User: How does this 93-residue minibinder sit on its target, a BrnT family toxin from Pseudomonas?

Target: MMNTFRIQYDETSNVANLQQHAGISLADAEAVFYDEGALRLHDHDHDQQPWIIMGLDATRRLLVAAYTHAGPGVVQVTGARIASSHEARQYLEN

Starting design: LTPEERVVAIAKQVFLRKAEDDPKLAPLVRKAMGKAQRLAKKARTDGQALKEIKKIVKKSKKIFNLILDGKITNKQLAKKLEKIKGMAKNALN

The predicted pose of the binder on its target:
Amino acid sequence: MMNTFRIQYDETSNVANLQQHAGISLADAEAVFYDEGALRLHDHDHDQQPWIIMGLDATRRLLVAAYTHAGPGVVQVTGARIASSHEARQYLEN
Amino acid sequence: LTPEERVVAIAKQVFLRKAEDDPKLAPLVRKAMGKAQRLAKKARTDGQALKEIKKIVKKSKKIFNLILDGKITNKQLAKKLEKIKGMAKNALN
């Protein structure tokens, strides 16, 4: 059963992410939330803390995405990038 | 994805990053790991393919760790990629 939630992002942020991160869009990060091997990476519990998820996208790139909860069953993606090699080790070890 | 498919995907990304400034090595990474990806997919339903991809996964993990530790040159990586390419090619035969 796939997770039943909505993923959204601001279009201005989507364009900024494409420019800052080698053509990775926030839309590309959507698939990460459906990766069964995805890891949620947080050290703190804050009201507006961006939460971090790491996982494979639709083209099998390992991405790290920042997101917030925008409501019941709704997440907003605020950033995405290629995972570092050290983070890749972490993904494989879990 | 299967565990083997995940390792192959991740290893490819790391090997490409290592090879990014070497125009001869990056195509070899793509070719070797592309064949490994095909074998990993076949292994979903083929026990012999599964046996062979597990050998490639083990080798890929060793190479991955050498890259992270800064203990492998591009020349050494090319030799290991030729071996992976051959292993995957033979297993896909």
């Amino acid at each position: 059963m796939m997770n039943t939630f909505r993923i959204q992002y601001d279009e201005t942020s989507n364009v900024a992410n494409l420019q800052q991160h080698a053509g990775i869009s926030l839309a590309d990060a959507e698939a990460v939330f459906y990766d069964e091997g995805a890891l949620r990476l947080h050290d703190h519990d804050h009201d507006q803390q961006p939460w971090i998820i790491m996982g494979l996208d639709a083209t099998r790139r390992l991405l790290v995405a920042a997101y917030t909860h925008a409501g019941p069953g709704v997440v907003q993606v605020t950033g995405a990038r290629i995972a570092s090699s050290h983070e890749a080790r972490q993904y494989l070890e879990n | 994805l299967t565990p083997e498919e995940r390792v192959v995907a991740i290893a490819k990304q790391v090997f490409l990053r290592k090879a990014e400034d070497d125009p001869k090595l990056a195509p070899l990474v793509r070719k070797a790991m592309g064949k490994a990806q095909r074998l990993a997919k076949k292994a979903r339903t083929d026990g012999q393919a599964l046996k062979e991809i597990k050998k490639i996964v083990k080798k890929s993990k060793k190479i991955f760790n050498l890259i992270l530790d800064g203990k492998i040159t591009n020349k050494q990586l090319a030799k290991k990629l030729e071996k992976i390419k051959g292993m995957a090619k033979n297993a896909l035969n």

Expert: The structures and binding effects described here all come from computation rather than measurement. On binder helix 1, Ile10 nestles among target Leu62, Ala88, Tyr91 and Leu92, and Val14 meets target Ser85. Binder Arg6 forms a salt bridge with target Asp35 and a hydrogen bond to Tyr91, while binder Gln13 lies against target Leu62 and hydrogen-bonds to its backbone. Target Arg60 pairs with binder Glu5 but also lies near the like-charged binder Arg44.

On binder helix 3, Phe64 covers target Ala88, Arg89 and Leu92, Asn65 hydrogen-bonds to target Arg89, and Leu68 rests on target Ser85 and Arg89.

User: What does p.Arg6Leu do to the binder?

Expert: It is expected to hurt. Leucine cannot make arginine's polar links to target Asp35 and Tyr91, which may be why no reliable binding pose emerges.

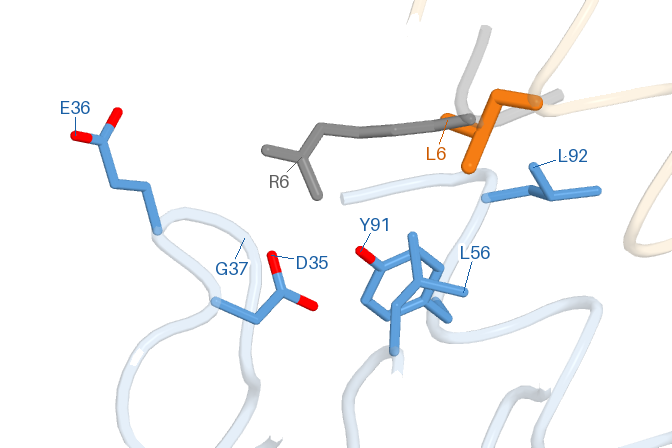
Binder p.Arg6Leu, with the old side chain gray, the new one orange, and target residues including Asp35 and Tyr91 blue. Each close-up shows one of several predicted models, with close polar atoms joined by dashes; only those that persist from model to model count as bonds in the text.

User: What about p.Ile10Leu, p.Phe64Tyr and p.Asn65Ala together?

Expert: This candidate is far less likely to bind, by the model, and its placement is uncertain. It reshapes two hydrophobic contacts and removes the amide that bonds to target Arg89, but their effects cannot be separated.

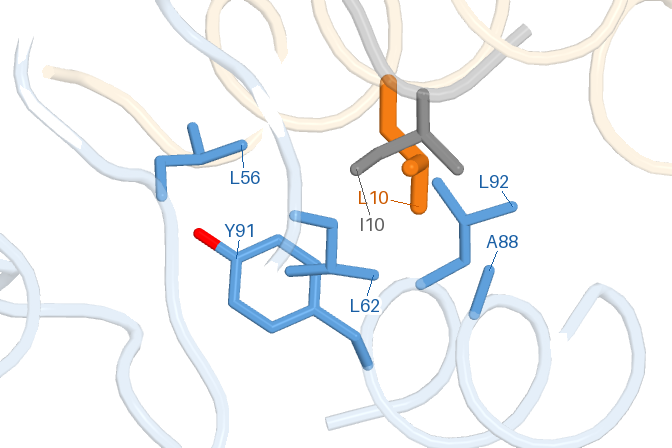
Binder p.Ile10Leu among target Leu62, Ala88, Tyr91 and Leu92.

User: And p.Ile10Arg, p.Val14Ile and p.Phe64Trp?

Expert: They are expected to hurt, and give no dependable pose. A charge in the hydrophobic patch around target Leu62 could be costly, as could extra bulk against target Ser85 or Ala88.

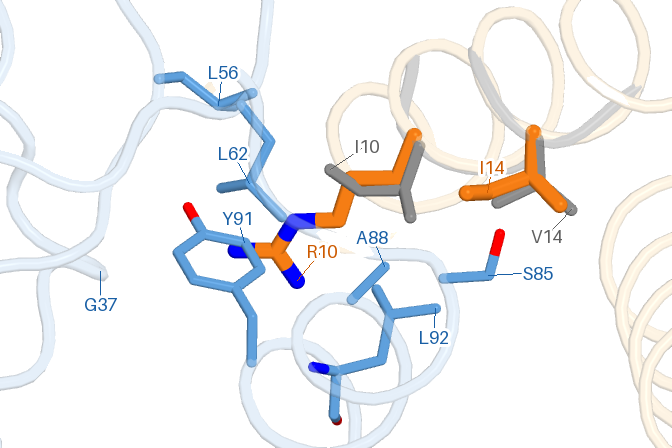
Binder p.Ile10Arg and p.Val14Ile, laid onto the earlier pose, near target Leu62, Ser85 and Tyr91.

User: How does p.Asp69Tyr fare?

Expert: Predicted binding is about unchanged. The helix 3 aspartate only grazes target Arg89, while tyrosine hydrogen-bonds to it, perhaps just offsetting the lost charge attraction. The starting design stays.

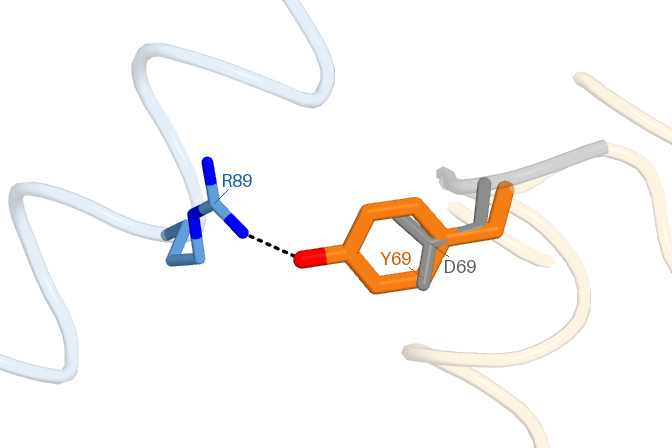
Binder p.Asp69Tyr beside target Arg89.

User: What comes of p.Ile10Tyr, p.Val14Ser and p.Arg17Leu?

Expert: The model makes binding much less likely and cannot place the binder with confidence. Tyrosine may crowd the patch around target Leu62, and serine offers target Ser85 less packing surface. Binder Arg17 only skims target residues 82 to 85 beforehand, but no single substitution can be blamed or cleared.

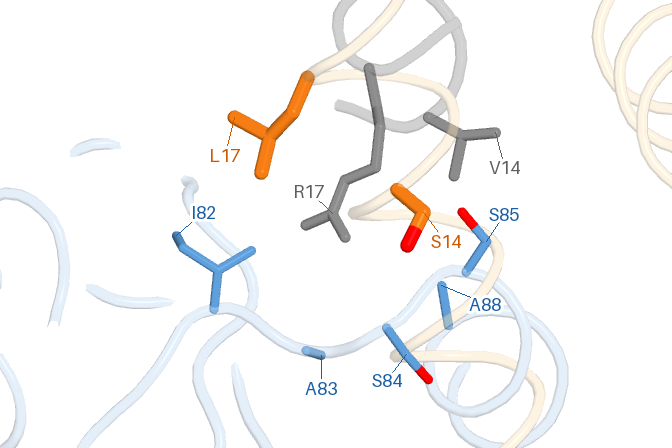
Binder p.Arg17Leu and p.Val14Ser, laid onto the earlier pose, near target Ile82, Ala83, Ser84 and Ser85.

User: What about p.Ile10Val alone?

Expert: It is expected to help. Valine is one carbon smaller yet keeps the contacts with target Leu62, Ala88, Tyr91 and Leu92. Binder Arg6 gains packing against target Leu56 and Tyr91, and binder Ala9 against target Leu56, suggesting that the helix settles more snugly. This becomes the best design so far.

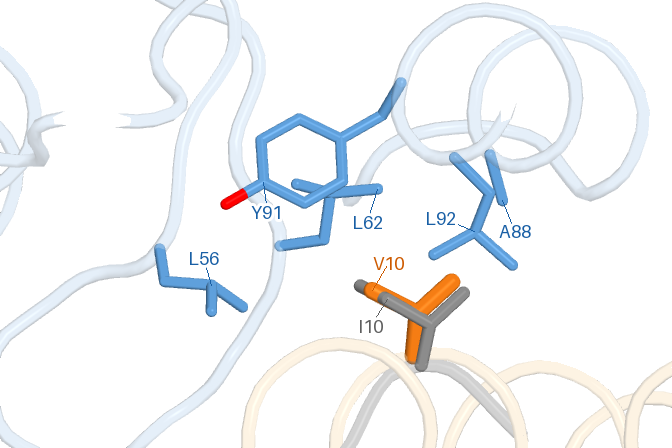
Binder p.Ile10Val among target Leu56, Leu62, Ala88, Tyr91 and Leu92.

User: On that design, what does p.Leu68Ala do?

Expert: It makes binding less likely, by the model. Alanine still meets target Ser85 but no longer reaches Arg89, and the added packing by binder Arg6 and Ala9 disappears. New backbone hydrogen bonds involving target His86 and Arg89 apparently do not compensate.

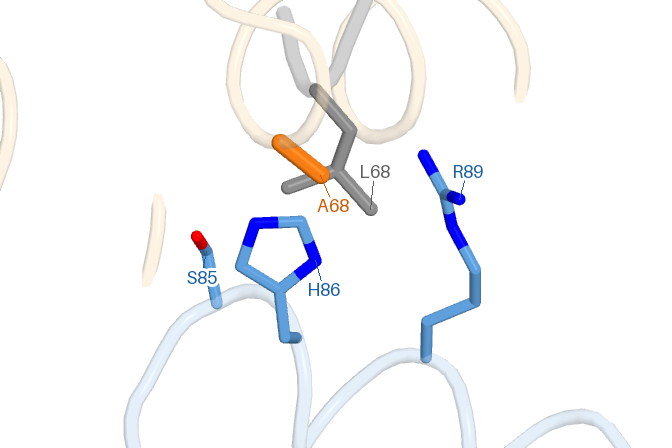
Binder p.Leu68Ala beside target Ser85, His86 and Arg89.

User: And p.Gln13Leu?

Expert: This is expected to hurt badly. Glutamine hydrogen-bonds to the backbone of target Leu62 and lies against Leu62 and Ile82, whereas leucine merely brushes them. An exposed strand backbone needs a polar partner, so the missing amide is a likely cause.

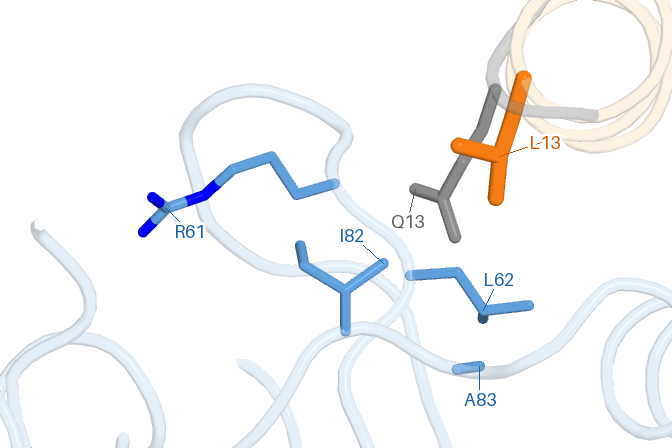
Binder p.Gln13Leu near target Leu62, Ile82 and Ala83.

User: What happens with p.Val10Phe?

Expert: Binding becomes far less likely in the prediction. No trustworthy pose remains, plausibly because the ring is too large for the space valine fills between target Leu62, Ala88, Tyr91 and Leu92.

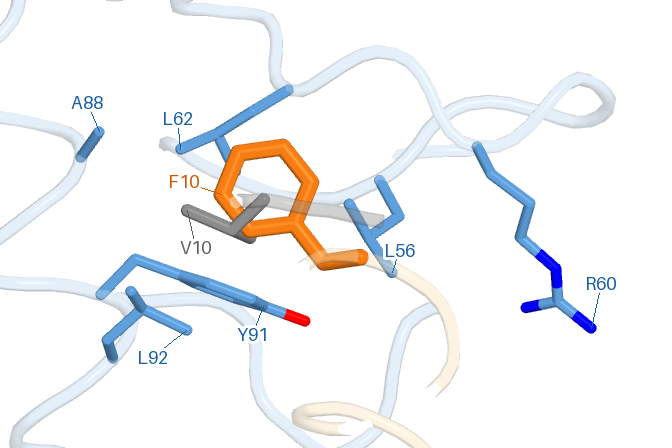
Binder p.Val10Phe among target Leu62, Ala88, Tyr91 and Leu92.

User: How about p.Lys41Glu with p.Leu68Val?

Expert: This candidate is more likely to bind, by the model. On binder helix 2, Lys41 has no lasting target contact, but glutamate forms a salt bridge with target Arg60. Valine preserves leucine's packing against target Ser85 and Arg89, although binder Ala9 loses target Leu56. The new charge pair is a plausible reason, but neither substitution is tested alone. Both join the best design so far.

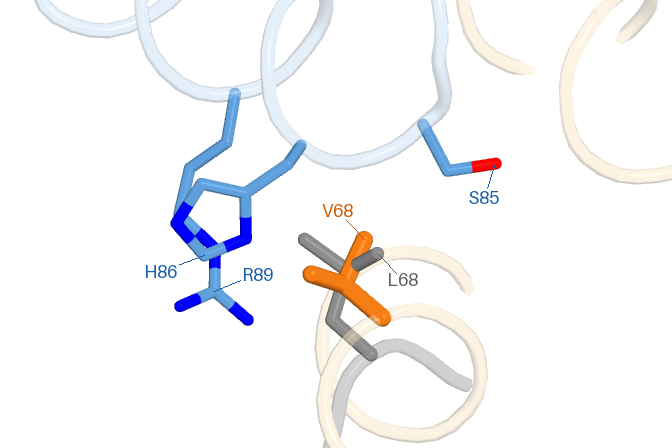
Binder p.Leu68Val beside target Ser85, His86 and Arg89.

User: What do p.Arg17Met, p.Ala32Val and p.Met87Glu do?

Expert: Together they are expected to help. Binder position 17 trades a hydrogen bond to the backbone of target Ala83 for packing against Ser84. Binder positions 32 and 87, on helices 2 and 4, make no persistent target contact before or after. The contacts do not clearly explain the gain, and all three carry forward in the best design so far.

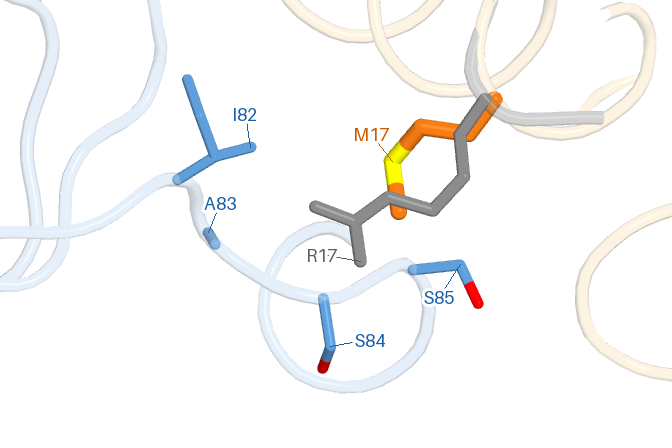
Binder p.Arg17Met near target Ala83 and Ser84.

User: And p.Arg6Lys with p.Val68Lys?

Expert: The pair is expected to hurt considerably. Lysine at binder position 6 keeps the charge but loses the bonds to target Asp35 and Tyr91, suggesting that arginine's reach and shape matter. Binder Lys68 touches target Arg89 but brings like charges together, and binder Asn65 and Asp69 lose their hydrogen bond and salt bridge to that arginine. Either substitution could be responsible.

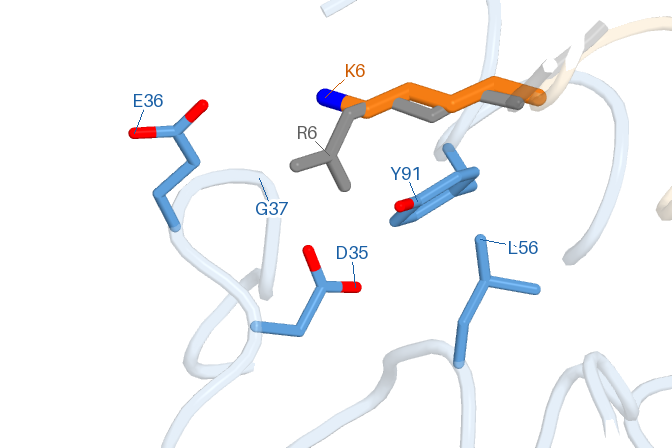
Binder p.Arg6Lys near target Asp35, Leu56 and Tyr91.

User: What about p.Leu1Tyr and p.Gln37Glu?

Expert: By the model, binding is about as likely as before. At the binder's N-terminus, tyrosine turns glancing contacts with target Leu56 and Arg60 into packing, and hydrogen-bonds to the backbone of target Asp57 and Ala58. Binder position 37 largely loses its contact with target Arg60, while binder Ala9 gains one. These effects may cancel, and neither substitution is kept.

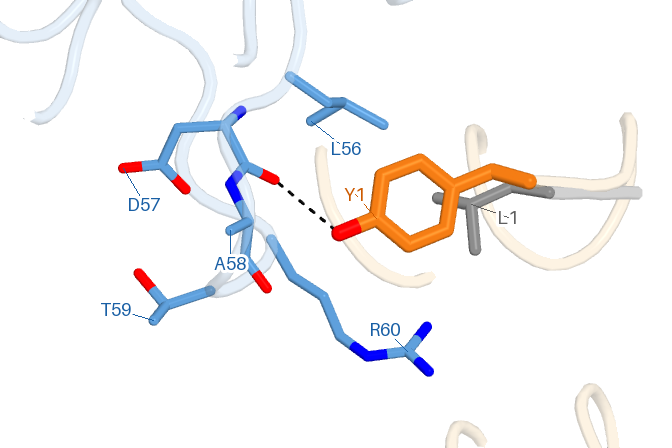
Binder p.Leu1Tyr near target Leu56, Asp57, Ala58 and Arg60.

User: How does p.Gln13Tyr fare?

Expert: It leaves the binder much less likely to bind, by the model. Tyrosine retains contact with target Ile82 but loses the packing and backbone hydrogen bond at target Leu62. Binder Met17 also leaves target Ser84, though binder Arg6 gains packing against target Tyr91. As with leucine, the lost backbone bond probably matters.

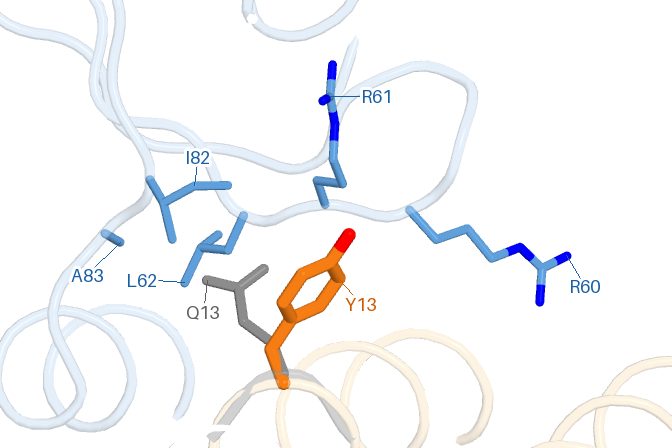
Binder p.Gln13Tyr near target Leu62 and Ile82.

User: What comes of p.Leu1Lys, p.Arg6Leu and p.Gln13Leu?

Expert: They are expected to hurt severely, with no convincing pose. Both leucine substitutions are unfavorable alone in earlier candidates, and together they remove the groups that bond to target Asp35, Tyr91 and Leu62. The part played by lysine, replacing a residue that scarcely meets the target, is unclear.

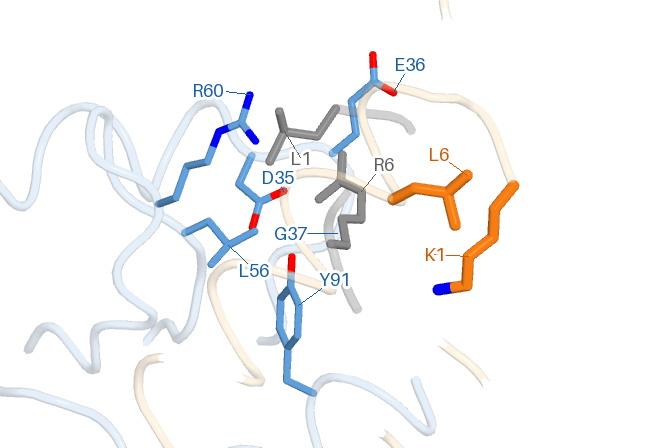
Binder p.Arg6Leu and p.Leu1Lys, laid onto the earlier pose, near target Asp35, Arg60 and Tyr91.

User: And p.Arg6Tyr with p.Val68Glu?

Expert: The model finds this candidate far less likely to bind. Tyrosine lies against target Leu56 and Tyr91, but replaces the Asp35 salt bridge with a hydrogen bond and loses the bond to Tyr91. Glutamate gives up target Ser85 while adding a hydrogen bond to His86 and a salt bridge with Arg89. These contacts do not readily explain so large a drop, though losing binder Arg6 may contribute.

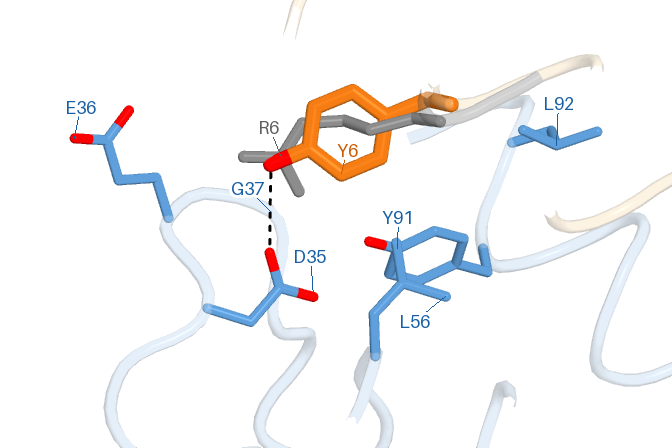
Binder p.Arg6Tyr near target Asp35, Leu56 and Tyr91.

User: What do p.Pro3Glu, p.Ile56Val and p.Gly86Lys do?

Expert: They are expected to make little difference, and are not kept. These positions, on binder helices 1, 3 and 4, have no stable target contact in either form. Binder Ala9 gains contact with target Arg60, without evident benefit.

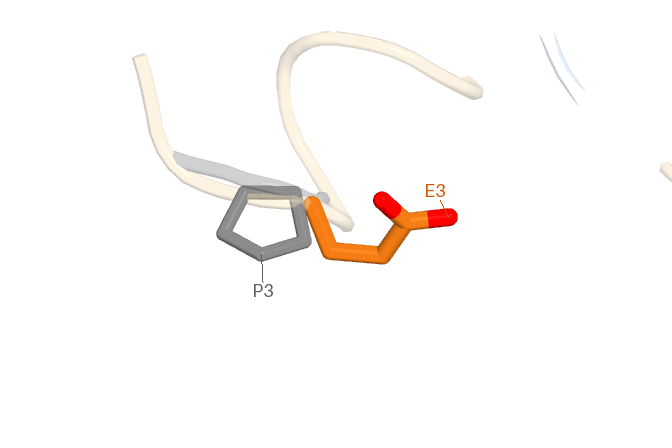
Binder p.Pro3Glu, with no target residue close enough to be drawn.

User: Which design comes out best overall?

Expert: It is the one carrying p.Ile10Val, p.Arg17Met, p.Ala32Val, p.Lys41Glu, p.Leu68Val and p.Met87Glu. By the model, it is far more likely to bind than the starting design, and its interface is predicted with confidence.

Final design: LTPEERVVAVAKQVFLMKAEDDPKLAPLVRKVMGKAQRLAEKARTDGQALKEIKKIVKKSKKIFNLIVDGKITNKQLAKKLEKIKGEAKNALN

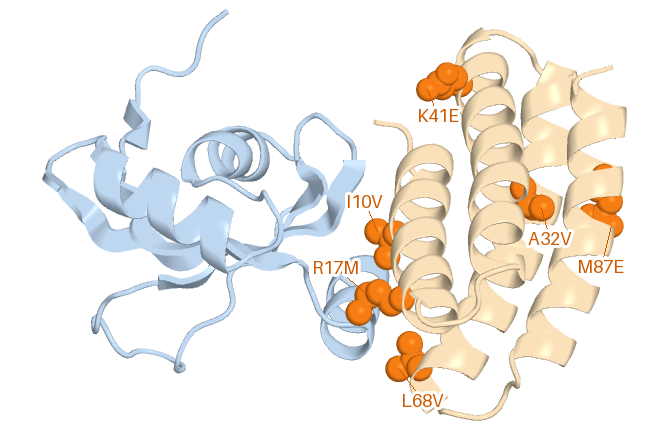
The whole final complex, with the target pale blue, the binder pale orange, and side chains that differ from the start as orange spheres.

User: What does this target want from a binder?

Expert: The predictions most clearly favor three features on binder helix 1. Position 10 suits a small, branched hydrophobic residue, valine over isoleucine, against target Leu62, Ala88, Tyr91 and Leu92. Binder position 6 suits arginine, linking target Asp35 and Tyr91, and binder position 13 suits glutamine, bonding to the backbone of target Leu62.

With less certainty, they favor acidic partners for target Arg60, as binder Glu5 and Glu41 provide, and binder Val14 and Met17 against target Ser85 and Ser84. Around target Arg89, the preferred binder combines packing from Phe64 and a valine or leucine at 68 with polar contacts from Asn65 and Asp69.

In the binder, the predictions argue against replacing Arg6 or Gln13, putting an aromatic ring at 10, or trimming 68 to alanine. Charges at 10 or 68 also look risky, though they appear only alongside other substitutions.